The target is a STAS domain-containing protein from Arsenicicoccus.

Target sequence: MTVQLTHSVADDERLVLHARGALDIAETPRLAQAIDHIVAAGGRRLALDLTDLEFIDSTAIDAVVPRVRALRQLGGDLVVVASAERIVRPFVVSGTDRVLAIVGSLADADPRTELERARHRRRTGRQPAGPSADRAVRRKAS

Starting nanobody, numbered sequentially along its chain: QVQLQESGGGLVQAGGSLRLSCAASGSIYDDDFVGWYRQAPGKQREFVAISFLGLKGYAGSVKGRFTISRDNAKNTVYLQMNSLEPEDTAVYYCNVQDEFGNYWGQGTQVTVSA

Computed backbone of the complex, before any changes:
Amino acid sequence: MTVQLTHSVADDERLVLHARGALDIAETPRLAQAIDHIVAAGGRRLALDLTDLEFIDSTAIDAVVPRVRALRQLGGDLVVVASAERIVRPFVVSGTDRVLAIVGSLADADPRTELERARHRRRTGRQPAGPSADRAVRRKAS
Amino acid sequence: QVQLQESGGGLVQAGGSLRLSCAASGSIYDDDFVGWYRQAPGKQREFVAISFLGLKGYAGSVKGRFTISRDNAKNTVYLQMNSLEPEDTAVYYCNVQDEFGNYWGQGTQVTVSA
């Protein structure tokens, strides 16, 4: 099983990386490279949208964690969008949910909303962004 | 499957300029990651430049001297290299990453003499 990676820009100018299929050891380099390219191009506020993902393992999760840390050092963040128990559970079992934000939908991916929801309510920051409206991502025929 | 062919490499004196081209066998869209990497002898391949969704990014060592661009009508990606230094000597590789795959050219040699 392979992974399909597409991207879009949300209303608050967050870059959204959408993954469909499976994120395992074979596909982890593609995920990592996509994130690294976004950062190299100046992206700072990123969502990894796993809403349509079928499978993820610890190799992919382990690749995401250092990139969250790197983005935070650059003044940004990376949040994970997932709601299916089979996708969320590997993050919880590894304890990774304590070091990165997992939200149920793109509407909840605003950094202010994440901070208000549970983790570090005392952080200073910007006003919450408005609701998102995703743009359709153009796809190549396959 | 996209096939990539670089051209425009060669020998140039320090301070000079070169323009690399990368012709793709199929369509390249704005939401594809298109970029350039390079590999000097004895070193790992390193990032040079990336373009996607109208955004552009560069390695710190080339920022201000190199410019990535593209002509979608010609399915071609370019790297304009100005103020070249001997440390820029490397094989330069074109890279395209679309939603299904990651594609590389065979590379073109750039040699910058003192």

All structures and binding effects here come from computed models of the complex, not from measurement.

The first candidate is F33W/N102D, and the predicted outcome is a large loss of affinity. In the starting binder, Phe33 of CDR1 lies against the target's His7, Ala34, His37 and Ile38, where a strand meets a helix, and Asn102 of CDR3 hydrogen-bonds to target Gln33. The mutant cannot be placed reliably. The indole may be too bulky, or the new charge unwelcome, but the pair does not separate these explanations.

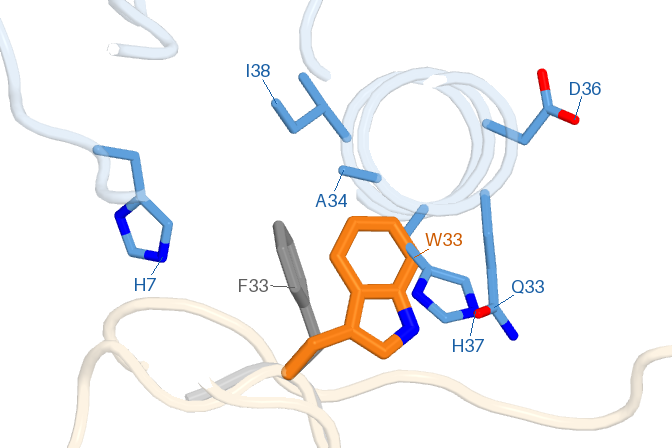
F33W, with the old side chain in gray, the new one in orange, and target residues including His7, Ala34, His37 and Ile38 in blue. Here and below, any dashes link polar atoms that lie close in one sampled model; some don't hold up in repeat predictions, and the text doesn't count them.

When Q97F/D98W is modeled, the complex is destabilized. Both CDR3 residues originally hydrogen-bond to target Arg30, Gln97 to its backbone and Asp98 through its own backbone. No convincing binding mode emerges for the mutant, so I can only infer that two aromatics suit this polar patch poorly. The starting sequence remains the working design.

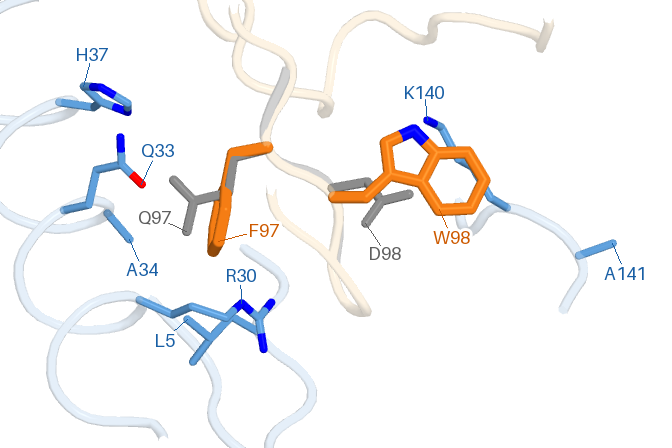
Q97F/D98W near target Leu5, Arg30, Gln33 and Ala34.

Swapped into the working design, F33M severely impairs predicted binding. The phenyl ring's packing between target His7 and the helix gives way to an uncertain placement of the whole binder. In this background, a flexible methionine seems unable to stand in for the rigid ring.

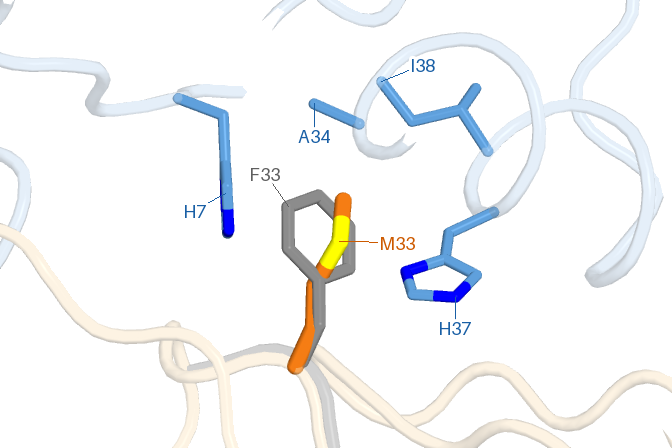
F33M among target His7, Ala34, His37 and Ile38.

Y29W/K56R comes out as a predicted improvement and becomes the working design. Binder Tyr29 rested against target Arg138, whereas Trp29 has no consistent partner here, and Arg56 only grazes target Ala41, as the lysine did. Elsewhere, binder Phe47 gains contact with target His37, and binder Asn102 with target Arg30. Against that, binder Ile50 loses target Ala40 and Ala41, and binder Glu99 loses its salt bridge to target Arg139. These exchanges do not clearly explain the gain.

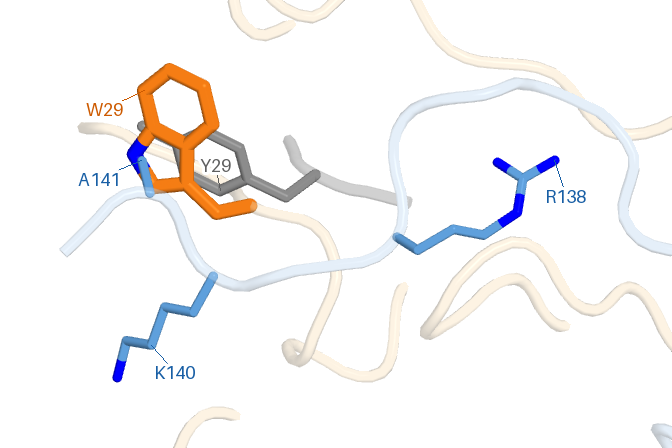
Y29W beside target Arg138, Lys140 and Ala141.

With F52T, the modeled complex weakens sharply. Phe52 of CDR2 spans the target's His7, Ile38 and Ala41, and with threonine there the binder finds no well-defined position. A short, polar side chain probably cannot cover this largely apolar surface.

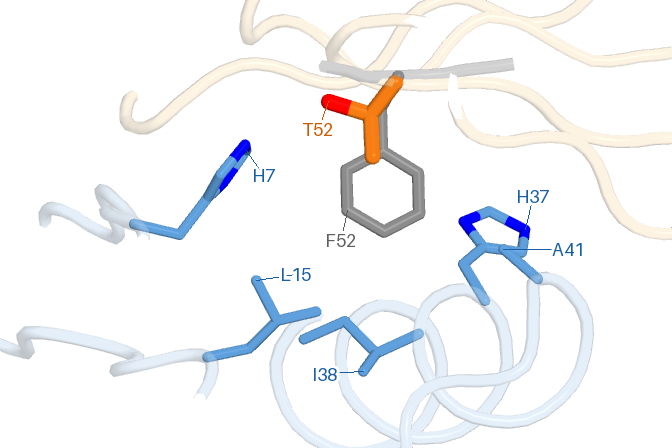
F52T facing target His7, Leu15, Ile38 and Ala41.

Carrying L53V/L55K, the nanobody is predicted to bind far more weakly than the working design. Binder Leu53 leans on target His7, while binder Leu55 just brushes target Ala41. The mutant's placement is too uncertain to read. Valine may lack the reach, or lysine may bring charge too near apolar surface, and both leucines stay.

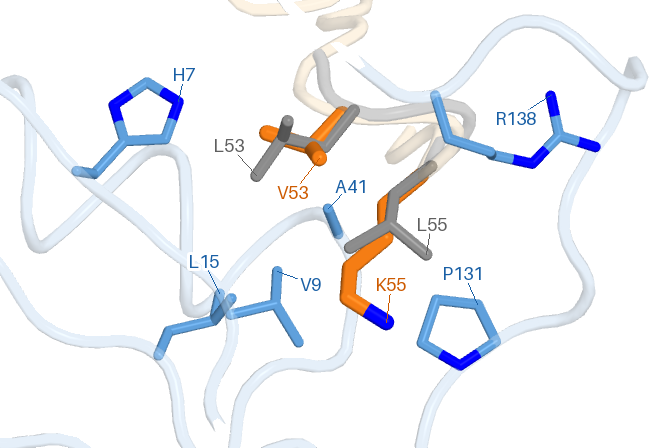
L53V/L55K near target His7, Val9, Leu15 and Ala41.

For I50V, the predicted outcome is a gain of affinity. This CDR2 residue touches target His37 both before and after, so the contacts offer no explanation. Perhaps trimming one carbon eases the fit against the helix while preserving a branched, hydrophobic side chain. Val50 is carried forward.

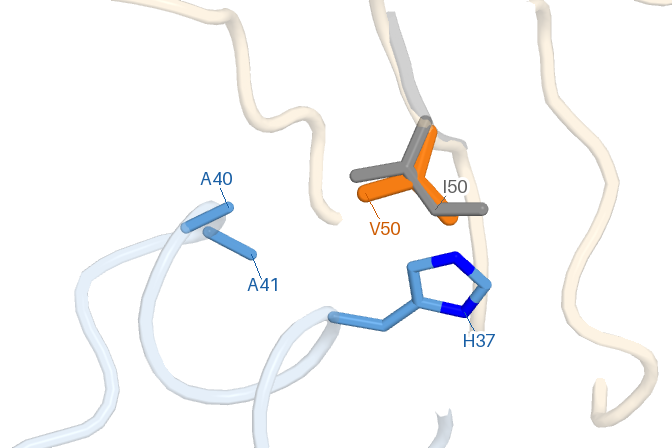
I50V opposite target His37, Ala40 and Ala41.

Modeling D32Q/F52L gives a greatly destabilized complex. Binder Asp32 had a salt bridge to target Arg138, and glutamine makes no lasting contact in its place. Binder Leu52 keeps target His7 and Ile38 but no longer reaches Ala41. Target His37 also loses binder Phe47 and Val50, the latter now meeting target Ala40 and Ala41, and binder Asn95 loses its hydrogen bond to target Gln33. Either mutation could be responsible, and neither is kept.

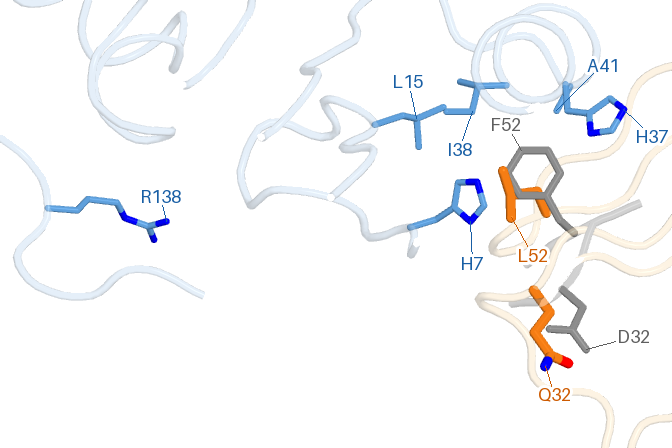
D32Q/F52L with target His7, Ile38, Ala41 and Arg138.

Introduced into the working design, F33L badly impairs predicted binding. Phe33's contacts with target His7, Ala34, His37 and Ile38 have no dependable counterpart, because the mutant does not settle on the target. Hydrophobicity alone is apparently insufficient here, and leucine's forked shape may fit poorly.

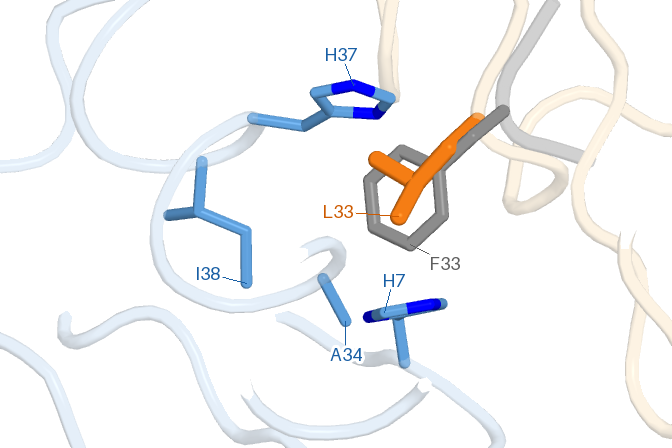
F33L against target His7, Ala34, His37 and Ile38.

D30S/D31S amounts to a roughly neutral change in the prediction. Binder residue 30 loses its contact with target Ala141. Residue 31 gives up a salt bridge to target Arg135 and its packing against target His7, but keeps its backbone hydrogen bond to that histidine. Binder Trp29, which by now lies against target Arg138 and Lys140, loses those contacts too. This suggests that the target's C-terminal stretch contributes little. The working design keeps its aspartates.

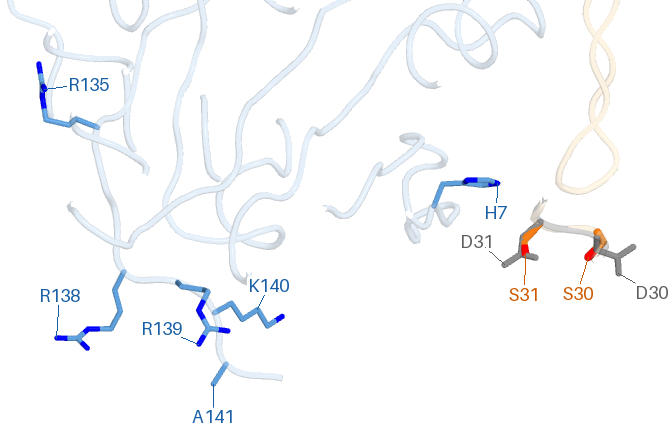
D30S/D31S near target His7, Arg135, Arg138 and Ala141.

Owing to V50S, the modeled complex weakens drastically. Binder Val50 sits against target His37, and with serine there no reliable arrangement emerges. Valine did better than the larger isoleucine, but serine is smaller still and polar, and probably leaves too little apolar surface facing the helix.

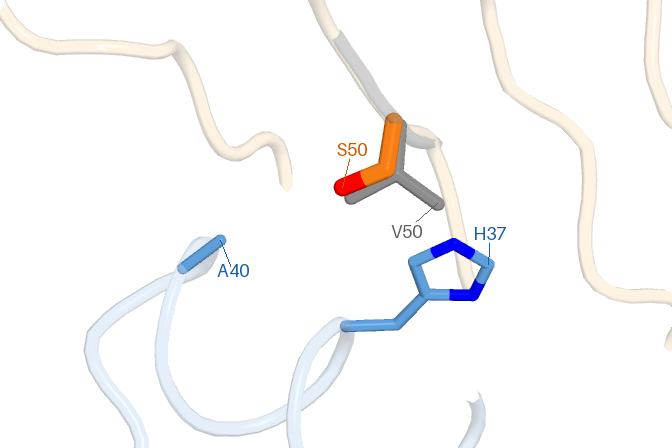
V50S opposite target His37 and Ala40.

Carrying G57F, the next candidate is expected to be a much weaker binder than the working design. Gly57 of CDR2 lies just within reach of target Ala40 and Ala41, and the mutant's position on the target is unresolved. There may be no room for a ring so near the helix, or the binder's backbone may need glycine's flexibility.

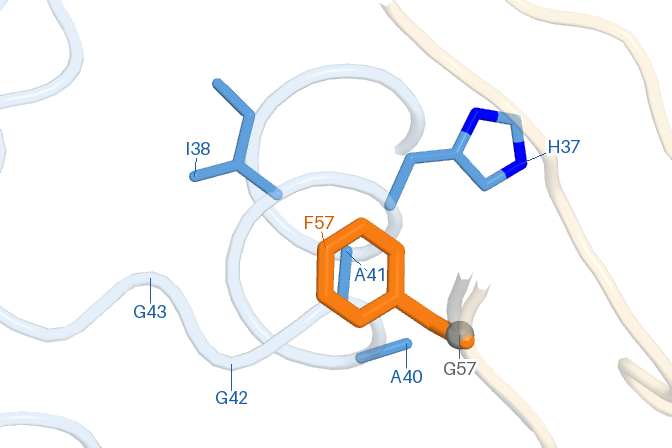
G57F near target His37, Ala40, Ala41 and Gly42.

For V50I/E99P, the predicted outcome is a loss of affinity. Binder Ile50 still meets target His37. In CDR3, Pro99 retains backbone contact with target Leu5 and packing against Thr6, and gains a backbone hydrogen bond to target Arg30, but Glu99's hydrogen bond and packing with target Gln4 are gone. The binder shifts, and its Trp29, Phe47 and Gln97 lose their interactions with target Lys140, His37 and Gln33, respectively. Since V50I undoes an earlier gain, the proline cannot simply be blamed.

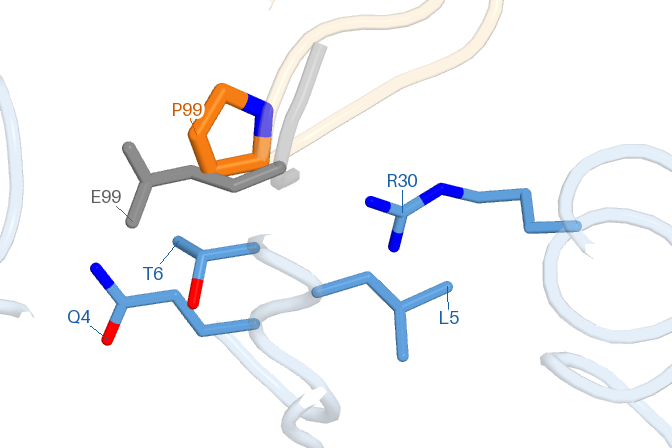
E99P beside target Gln4, Leu5, Thr6 and Arg30.

When W29I/F33M is modeled, the complex is stabilized, and this candidate becomes the working design. Binder Trp29 lay along target Arg138, Arg139 and Lys140, whereas Ile29 has no persistent partner. Binder Met33 meets target His7, Ala34, His37 and Ile38, just as the phenylalanine did. Binder Leu55 gains contact with target Leu15, while binder Asp31 loses its packing against target His7. F33M alone fared very poorly in the starting design, so methionine's fit seems to depend on the rest of the binder, which now differs at positions 29, 50 and 56. Neither mutation can be credited alone.

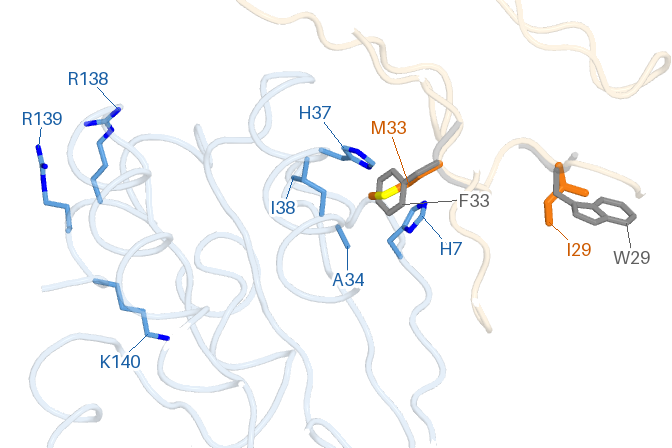
W29I/F33M with target His7, Ala34, His37, Ile38 and Arg138.

Placed in the working design, M33S/R56S severely impairs predicted binding. Binder Ser33 trades methionine's broad packing for a hydrogen bond to target His37. Binder Arg56 only skimmed target Ala40 and Ala41, and Ser56 still skims the latter. Binder Phe47 also comes away from target His37, and binder Gln97 stops packing against target Arg30. The lost packing at position 33 is the likelier cause, though the pair does not prove it.

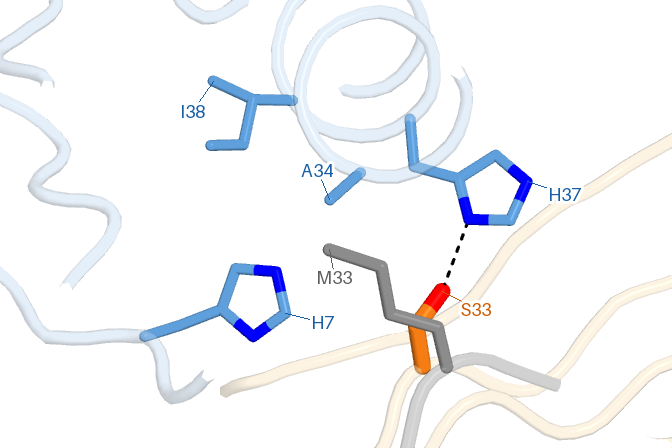
M33S among target His7, Ala34, His37 and Ile38.

The best design overall carries Y29I/F33M/I50V/K56R relative to the start. It is predicted to bind far better than the starting nanobody, and its interface is modeled with confidence.

Final sequence: QVQLQESGGGLVQAGGSLRLSCAASGSIIDDDMVGWYRQAPGKQREFVAVSFLGLRGYAGSVKGRFTISRDNAKNTVYLQMNSLEPEDTAVYYCNVQDEFGNYWGQGTQVTVSA

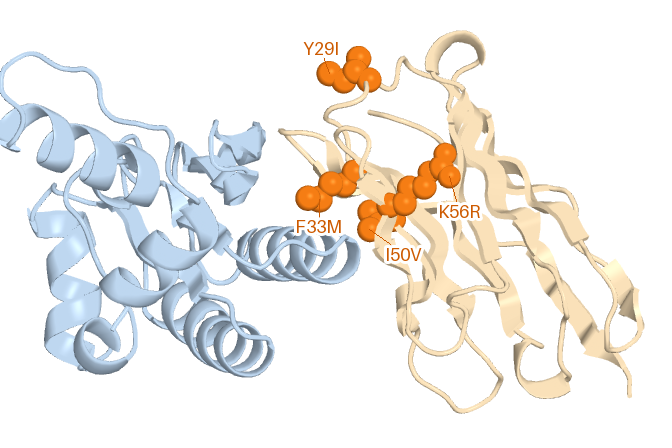
The whole final complex, with the target in pale blue, the binder in pale orange, and the side chains that differ from the start as orange spheres.

The predictions favor a binder that covers the target's strand and helix, around His7, Ala34, His37, Ile38 and Ala41, with well-fitted apolar side chains. On the binder, that means phenylalanine at 33, or methionine in a suitable background, a compact valine at 50 and a phenyl ring at 52, flanked by Phe47, Leu53 and Leu55. Polar contacts border this core. Binder Tyr37, Asn95, Gln97 and Asn102 hydrogen-bond to target Gln33, binder Gln97 and Asp98 engage target Arg30, and binder Glu99 pairs with the target strand from Gln4 to Thr6.

The models disfavor leucine at binder position 33, small polar residues at 50, 52 and probably 33, and a bulky ring at 57. Less certainly, since these came in pairs, they also disfavor tryptophan at 33, aromatics at 97 and 98, and proline at 99. Contacts from binder positions 29 to 31 to the target's basic C-terminal stretch appear dispensable.